The target was a DUF1642 domain-containing protein from Streptococcus agalactiae: PEVPQMIFDVIKSFDDDVDYLHQHMSRQSDEVREWLTHNEREFYEAWLAYPNITIEKEKLYTVEIPNPNERQLSFVLMRQLSGNVSIKVMHRDNLDLLKIDNNLQLTESEIRKDFDWAWQFRKDVTE

The starting design was a 65-residue minibinder: SKEEEKRKIRIYKIVAKQLLYNAPDGYKDEMQKYLDEFDAAKTVDEKYDVVMKMLDLHDEAKANN

This is the structural model for those sequences.
Amino acid sequence: PEVPQMIFDVIKSFDDDVDYLHQHMSRQSDEVREWLTHNEREFYEAWLAYPNITIEKEKLYTVEIPNPNERQLSFVLMRQLSGNVSIKVMHRDNLDLLKIDNNLQLTESEIRKDFDWAWQFRKDVTE
Amino acid sequence: SKEEEKRKIRIYKIVAKQLLYNAPDGYKDEMQKYLDEFDAAKTVDEKYDVVMKMLDLHDEAKANN
Repeated sequence: PEVPQMIFDVIKSFDDDVDYLHQHMSRQSDEVREWLTHNEREFYEAWLAYPNITIEKEKLYTVEIPNPNERQLSFVLMRQLSGNVSIKVMHRDNLDLLKIDNNLQLTESEIRKDFDWAWQFRKDVTE
Repeated sequence: SKEEEKRKIRIYKIVAKQLLYNAPDGYKDEMQKYLDEFDAAKTVDEKYDVVMKMLDLHDEAKANN
């Protein structure tokens, strides 16, 4: 089975201290609980197979919003050295960087942290 | 190894009990029958097969809600 890193970490944390599953579920983050809501069978299958499970590659996205007032410019989301995401202005001649620059390719959680409103403009990197 | 099999059986039992606990009332009796079958099974592989049947029943119950 294949699971996100966060789910692998949860299952690993249970290995030595799994007597009461209910107790441990209440301690999990909102992100873990949300994933479980939509992927319950996958969770149990992974737990039953542990440690013979693999970690999903995290899906990466770009966010580009064309400037309605200056058609040669777009707003893009970019990972900074700090790890935070910020909005940058990018000329359309440089938009090929969306395909190759790691800092323009962001996870869902990186985008939604401070820019949830911009999630609607994402494109899958592998598309 | 016998320690690895013991660990697997422990985890399988916890998952089985969780699936019974979560089962809607219309499915509790059948889940309990599977848990009894799990307890009666002799091998790790047989116990695994029972837990997988319980997961299938869980998915059926979820689809009907």

The site combined a helical patch of the target, running from Glu40 and Arg41 through Tyr44, Trp47 and Leu48, with the neighboring stretches from Phe14 to His22 and Tyr50 to Asn52. The binder's first helix laid nonpolar side chains across the patch, while its third paired charges with Glu40 and Arg41.

Every structure and binding outcome here was computed, not measured. Each step made substitutions in the binder, always starting from the best design so far, which we will call the template.

## Step 1: Positions 55 and 62

In predicted binding, Leu55 to Tyr with Lys62 to Arg was a large step backward from the template. Leu55 had rested against target Arg41 and Tyr44, and Lys62 had formed a salt bridge with target Glu40. The variant could not be placed reliably, so crowding by the larger ring was only a guess.

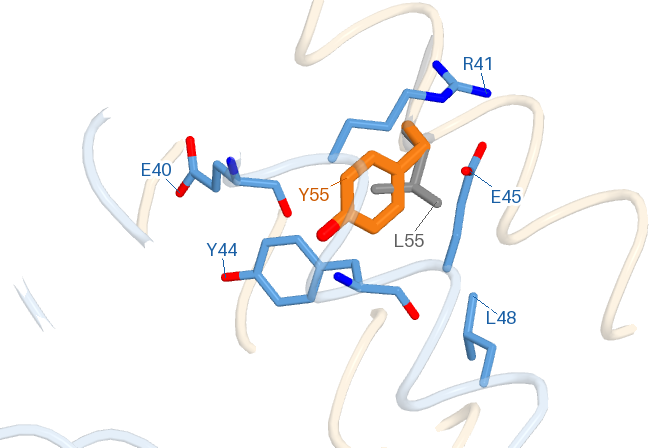
Leu55 to Tyr, overlaid on the earlier pose near target Arg41 and Tyr44, with the old side chain gray, the new one orange and target residues blue. Only one of the repeated predictions is pictured each time, with dashes for its possible hydrogen bonds; some don't hold up in repeat predictions, and the text doesn't count them.

## Step 2: Position 51

Following Val51 to Ala, the target was expected to be bound better, and this became the template. Both side chains touched target Leu48. Elsewhere, binder Ile14 traded target Trp47 for Phe14 and Leu21, and binder Lys17 gained a hydrogen bond as Arg7 lost one. The smaller residue may have let the binder settle differently.

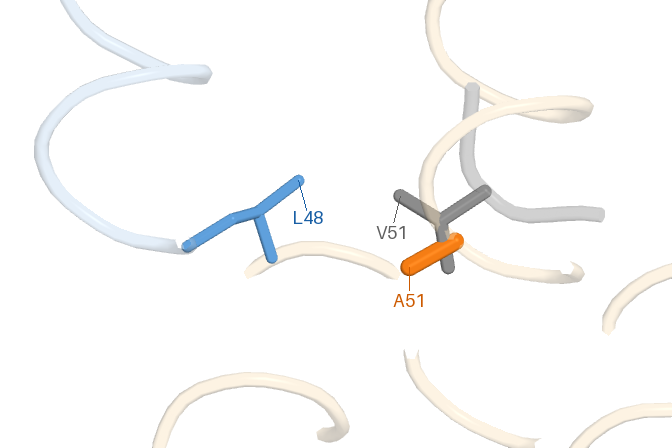
Val51 to Ala beside target Leu48.

## Step 3: Positions 10 and 15

Arg10 to Pro with Val15 to Leu sent predicted binding far below the template's. Arg10 had paired with target Asp16, and Val15 had sat against target Trp47 and Leu48. No dependable pose emerged. Proline disrupts helices and was the natural suspect, though leucine was not tested alone.

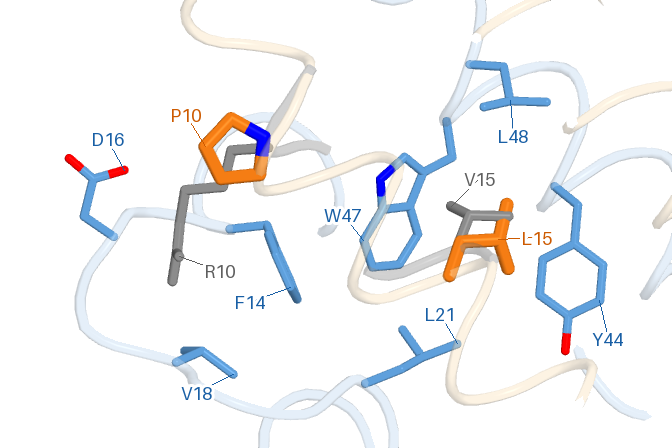
Arg10 to Pro and Val15 to Leu near target Asp16, Trp47 and Leu48.

## Step 4: Positions 4 and 10

Glu4 to Tyr with Arg10 to Tyr raised predicted affinity, and both were carried forward. Glu4 had had no stable partner, whereas Tyr4 reached target Pro51. Tyr10 gave up the Asp16 salt bridge, kept a hydrogen bond to the backbone of target Val18, and lay against target Phe14. Either ring could have helped by covering nonpolar surface.

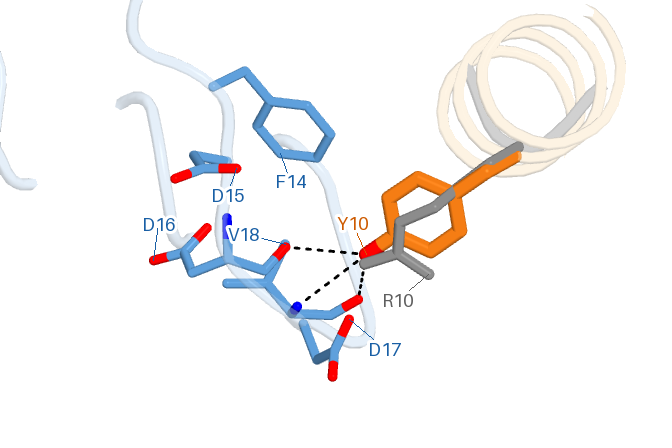
Arg10 to Tyr near target Phe14, Asp16 and Val18.

## Step 5: Positions 21 and 59

For modelled binding, Tyr21 to His with Asp59 to Glu was a major setback. Histidine kept tyrosine's contacts with target Tyr20 and His22. The longer Glu59 touched target Arg41 without the salt bridge, and binder Leu55 lost target Glu45. Those losses may have contributed, but neither substitution could be singled out.

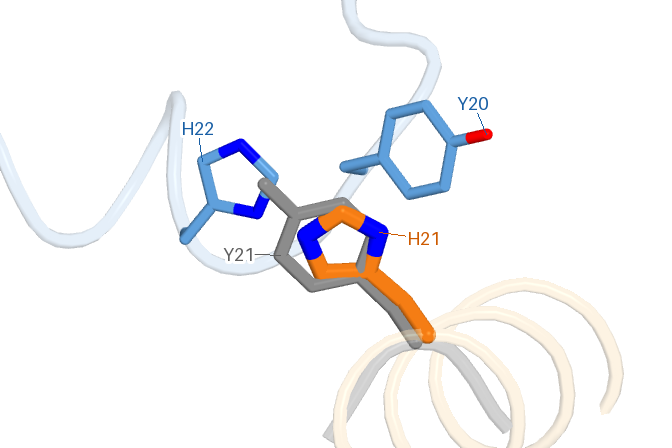
Tyr21 to His beside target Tyr20 and His22.

## Step 6: Positions 14, 18 and 21

After Ile14 to Lys, Gln18 to Glu and Tyr21 to His, the target was predicted to be held more tightly, and all three entered the template. Lys14 kept contact with target Phe14 and Leu21 and added hydrogen bonds to the backbone of target Val18 and Asp19. Glu18 retained glutamine's backbone bonds and added a hydrogen bond to target His22, while His21 now touched only target Tyr20. The new polar contacts plausibly outweighed those that binder Arg7 and Tyr10 lost.

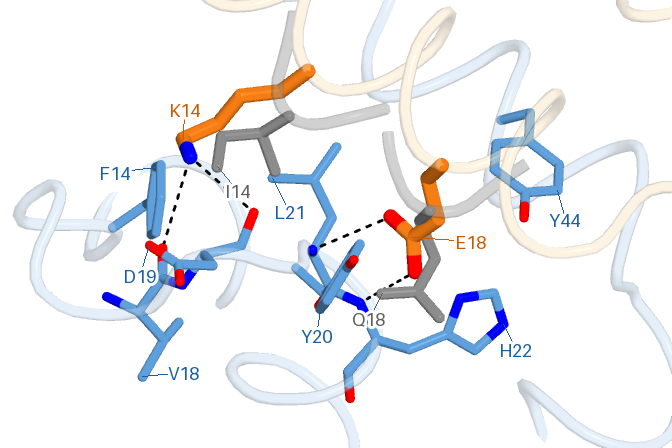
Ile14 to Lys and Gln18 to Glu among target Phe14, Val18, Asp19, Leu21 and His22.

## Step 7: Positions 10 and 59

With Tyr10 to Arg and Asp59 to Glu, computed binding fell sharply. Arg10 replaced simple contact with target Asp16 by a salt bridge. Glu59, however, lost its bridge to target Arg41 and came near the like charge of target Glu40. Binder Lys14 also lost its bond to target Asp19, leaving several possible causes.

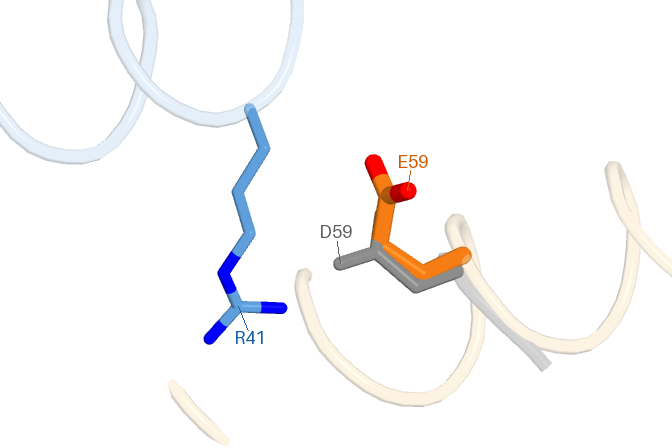
Asp59 to Glu beside target Arg41.

## Step 8: Positions 34 and 59

Tyr34 to Leu with Asp59 to Glu left predicted affinity about level, and the template stayed. Neither residue at 34, in the second helix, had a lasting target contact. Glu59 again lost the bridge and approached target Glu40, which suggested that it could not alone explain the earlier large drops.

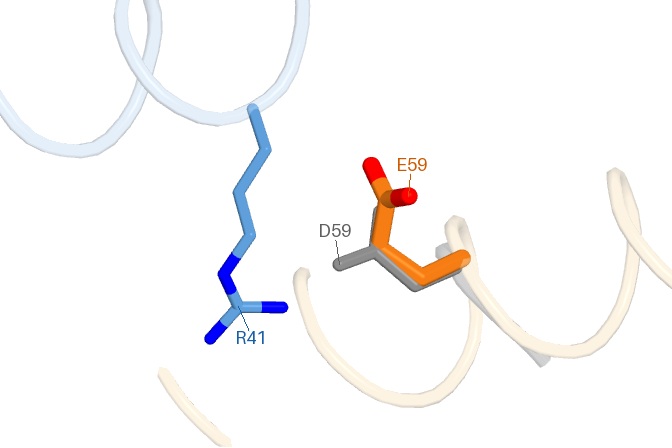
Asp59 to Glu next to target Arg41.

## Step 9: Positions 7 and 10

In terms of predicted binding, Arg7 to Glu with Tyr10 to Arg was an improvement, and it became the template. The salt bridge to target Asp16 passed from position 7 to position 10, leaving Glu7 without a steady partner. Binder Tyr4 exchanged target Pro51 for a hydrogen bond to Asn52, and binder Lys8 gained bonds to the backbone of target Leu48 and Ala49. Removing Arg7 may have let the helix shift toward these partners.

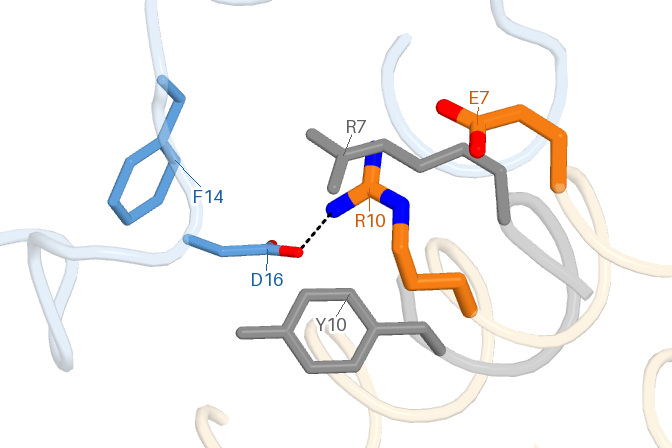
Arg7 to Glu and Tyr10 to Arg near target Phe14 and Asp16.

## Step 10: Positions 8, 10 and 12

Following Lys8 to Arg, Arg10 to Met and Tyr12 to Trp, the target was expected to be bound far more weakly. Lys8 had bonded to the target backbone from Leu48 to Tyr50, which arginine only grazed. Uncharged Met10 lost target Asp16. Trp12 kept contact with target Leu48 and added a backbone bond, apparently too little compensation.

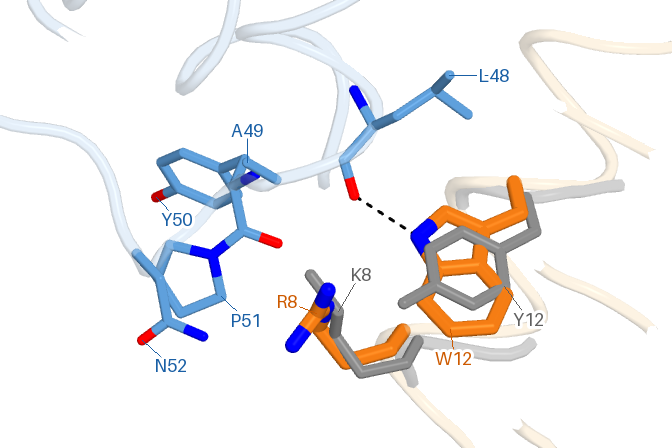
Lys8 to Arg and Tyr12 to Trp along target Leu48 to Asn52.

## Step 11: Positions 4 and 18

Tyr4 to Gln with Glu18 to Phe took predicted binding steeply down. Gln4 lost target Asn52, and binder Lys8 lost its backbone bonds. Phe18 spread across the target's loop but gave up Tyr44 and glutamate's hydrogen bond to the Leu21 backbone. Extra nonpolar contact seemed a poor trade for these polar anchors.

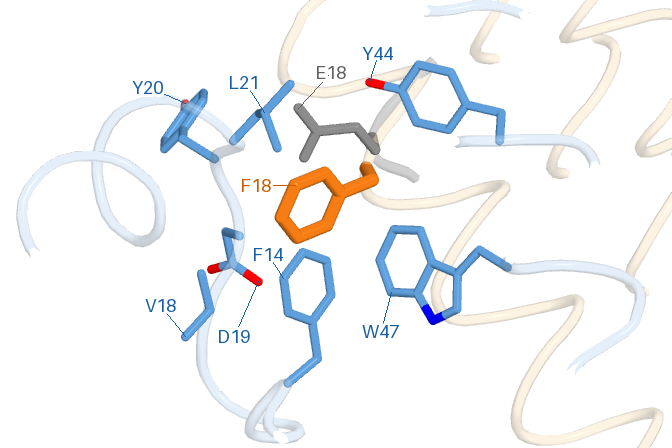
Glu18 to Phe among target Phe14, Tyr20, Leu21, Tyr44 and Trp47.

## Step 12: Positions 15 and 22

Val15 to Phe with Asn22 to Gly lowered predicted affinity. Phe15 met the same target residues as valine, Tyr44, Trp47 and Leu48, but binder Ile11 lost Trp47 and binder Glu18 lost Tyr44. The ring may have displaced its neighbors. Asn22 had only brushed Tyr44, though glycine could also have loosened the helix.

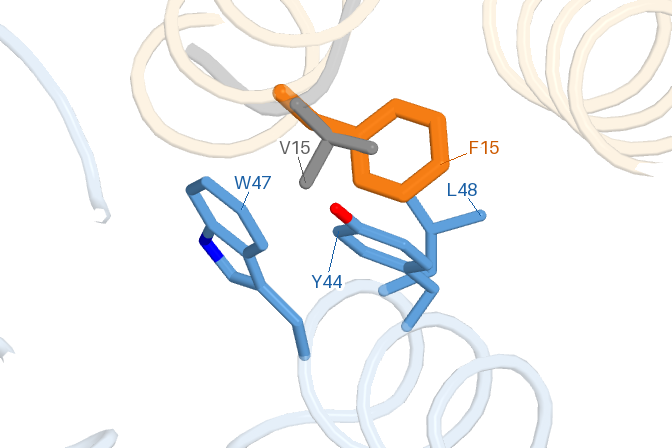
Val15 to Phe against target Tyr44, Trp47 and Leu48.

## Step 13: Positions 11 and 18

For computed binding, Ile11 to Leu with Glu18 to Lys was a large loss. Leucine hardly reached target Trp47, where isoleucine had packed. Lys18 lost target Tyr20 and the bond to the Leu21 backbone, whose amide a lysine cannot accept a hydrogen bond from. Binder Arg10 also lost target Asp16. Shape and charge may both have mattered.

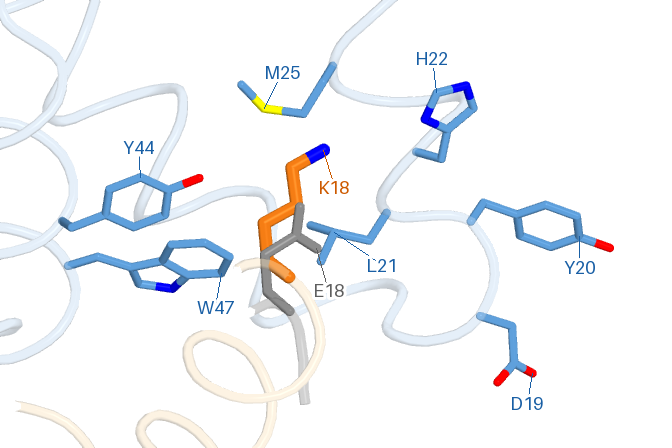
Glu18 to Lys near target Tyr20, Leu21, Tyr44 and Trp47.

## Step 14: Positions 21 and 55

After His21 to Arg and Leu55 to Gln, binding was predicted to be much weaker. His21 had lain against target Tyr20, and Leu55 against target Arg41 and Tyr44. With no trustworthy pose, contacts could not explain the result, although polar glutamine may have suited leucine's place poorly.

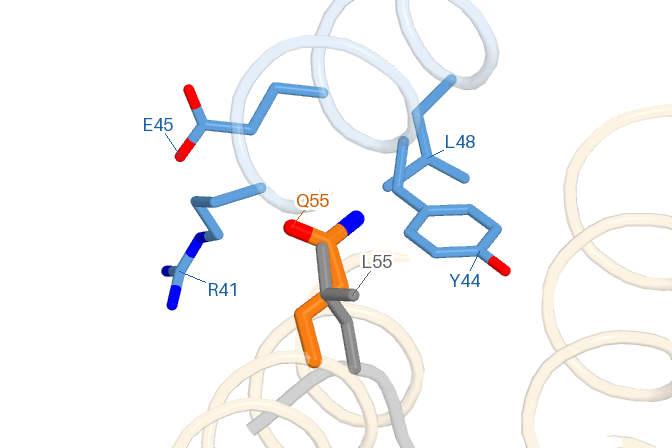
Leu55 to Gln near target Arg41 and Tyr44.

## Step 15: Positions 12 and 55

Tyr12 to Phe with Leu55 to Val brought modelled binding down. Phe12 still touched target Leu48, and Val55 still touched target Arg41 and Tyr44. However, binder Val15 and Glu18 both lost Tyr44, and binder His58 moved from target Glu40 to Tyr44. Even these conservative trims seemed to disturb the fit.

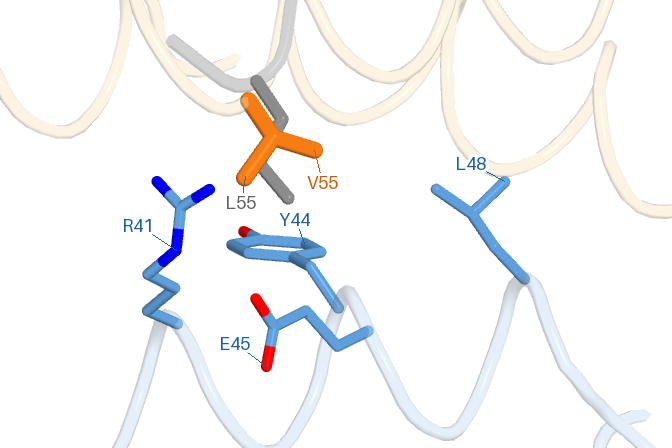
Leu55 to Val beside target Arg41 and Tyr44.

## Step 16: Positions 4 and 10

Tyr4 to Asn with Arg10 to Met reduced predicted affinity. Neither new residue held a target contact, so the Asn52 hydrogen bond and Asp16 salt bridge disappeared. Binder Lys8 lost its backbone bonds too, as in step 11, hinting that Tyr4 helped position it.

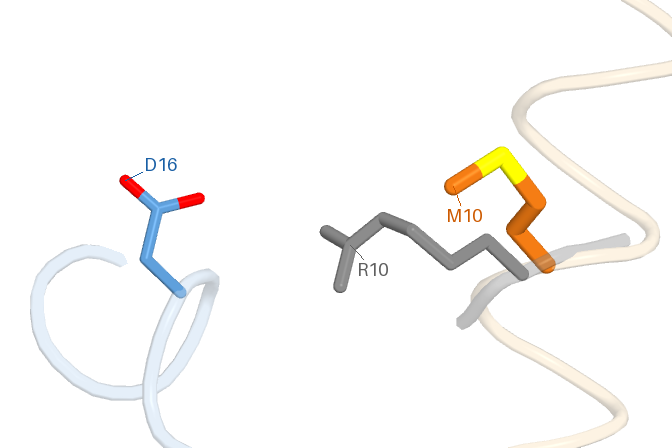
Arg10 to Met near target Asp16.

## What the target wanted

The best design came from step 9, with a confidently modelled interface and far better predicted binding than the start: SKEYEKEKIRIYKKVAKELLHNAPDGYKDEMQKYLDEFDAAKTVDEKYDVAMKMLDLHDEAKANN

It carried new residues at Tyr4, Glu7, Lys14, Glu18, His21 and Ala51, with Arg10 restored.

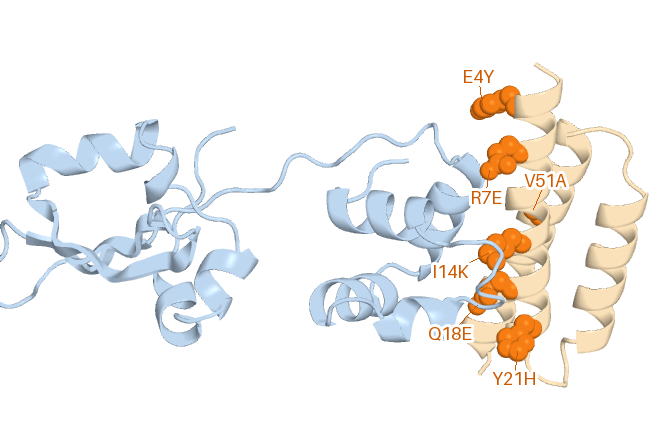
The final complex, with the target pale blue, the binder pale orange and side chains that differ from the start as orange spheres.

The predictions favored a closely fitted nonpolar center: binder Ile11, Tyr12, Val15, Leu19 and Leu55 over target Tyr44, Trp47 and Leu48, with a small residue at 51, the only substitution tested alone.

Around that center they favored polar anchors. On the first helix, Tyr4 reached target Asn52, Arg10 paired with target Asp16, and Lys8, Lys14 and Glu18 bonded to the target's backbone. On the third, acids at 56 and 59 faced target Arg41, while His58 and Lys62 met target Glu40.

Predicted binding fell in variants that resized residues 11, 12 or 15, replaced Leu55, put proline or methionine at 10, or gave up Tyr4, Lys8 or Glu18. Because those substitutions all came in combination, each was a caution rather than an established cause.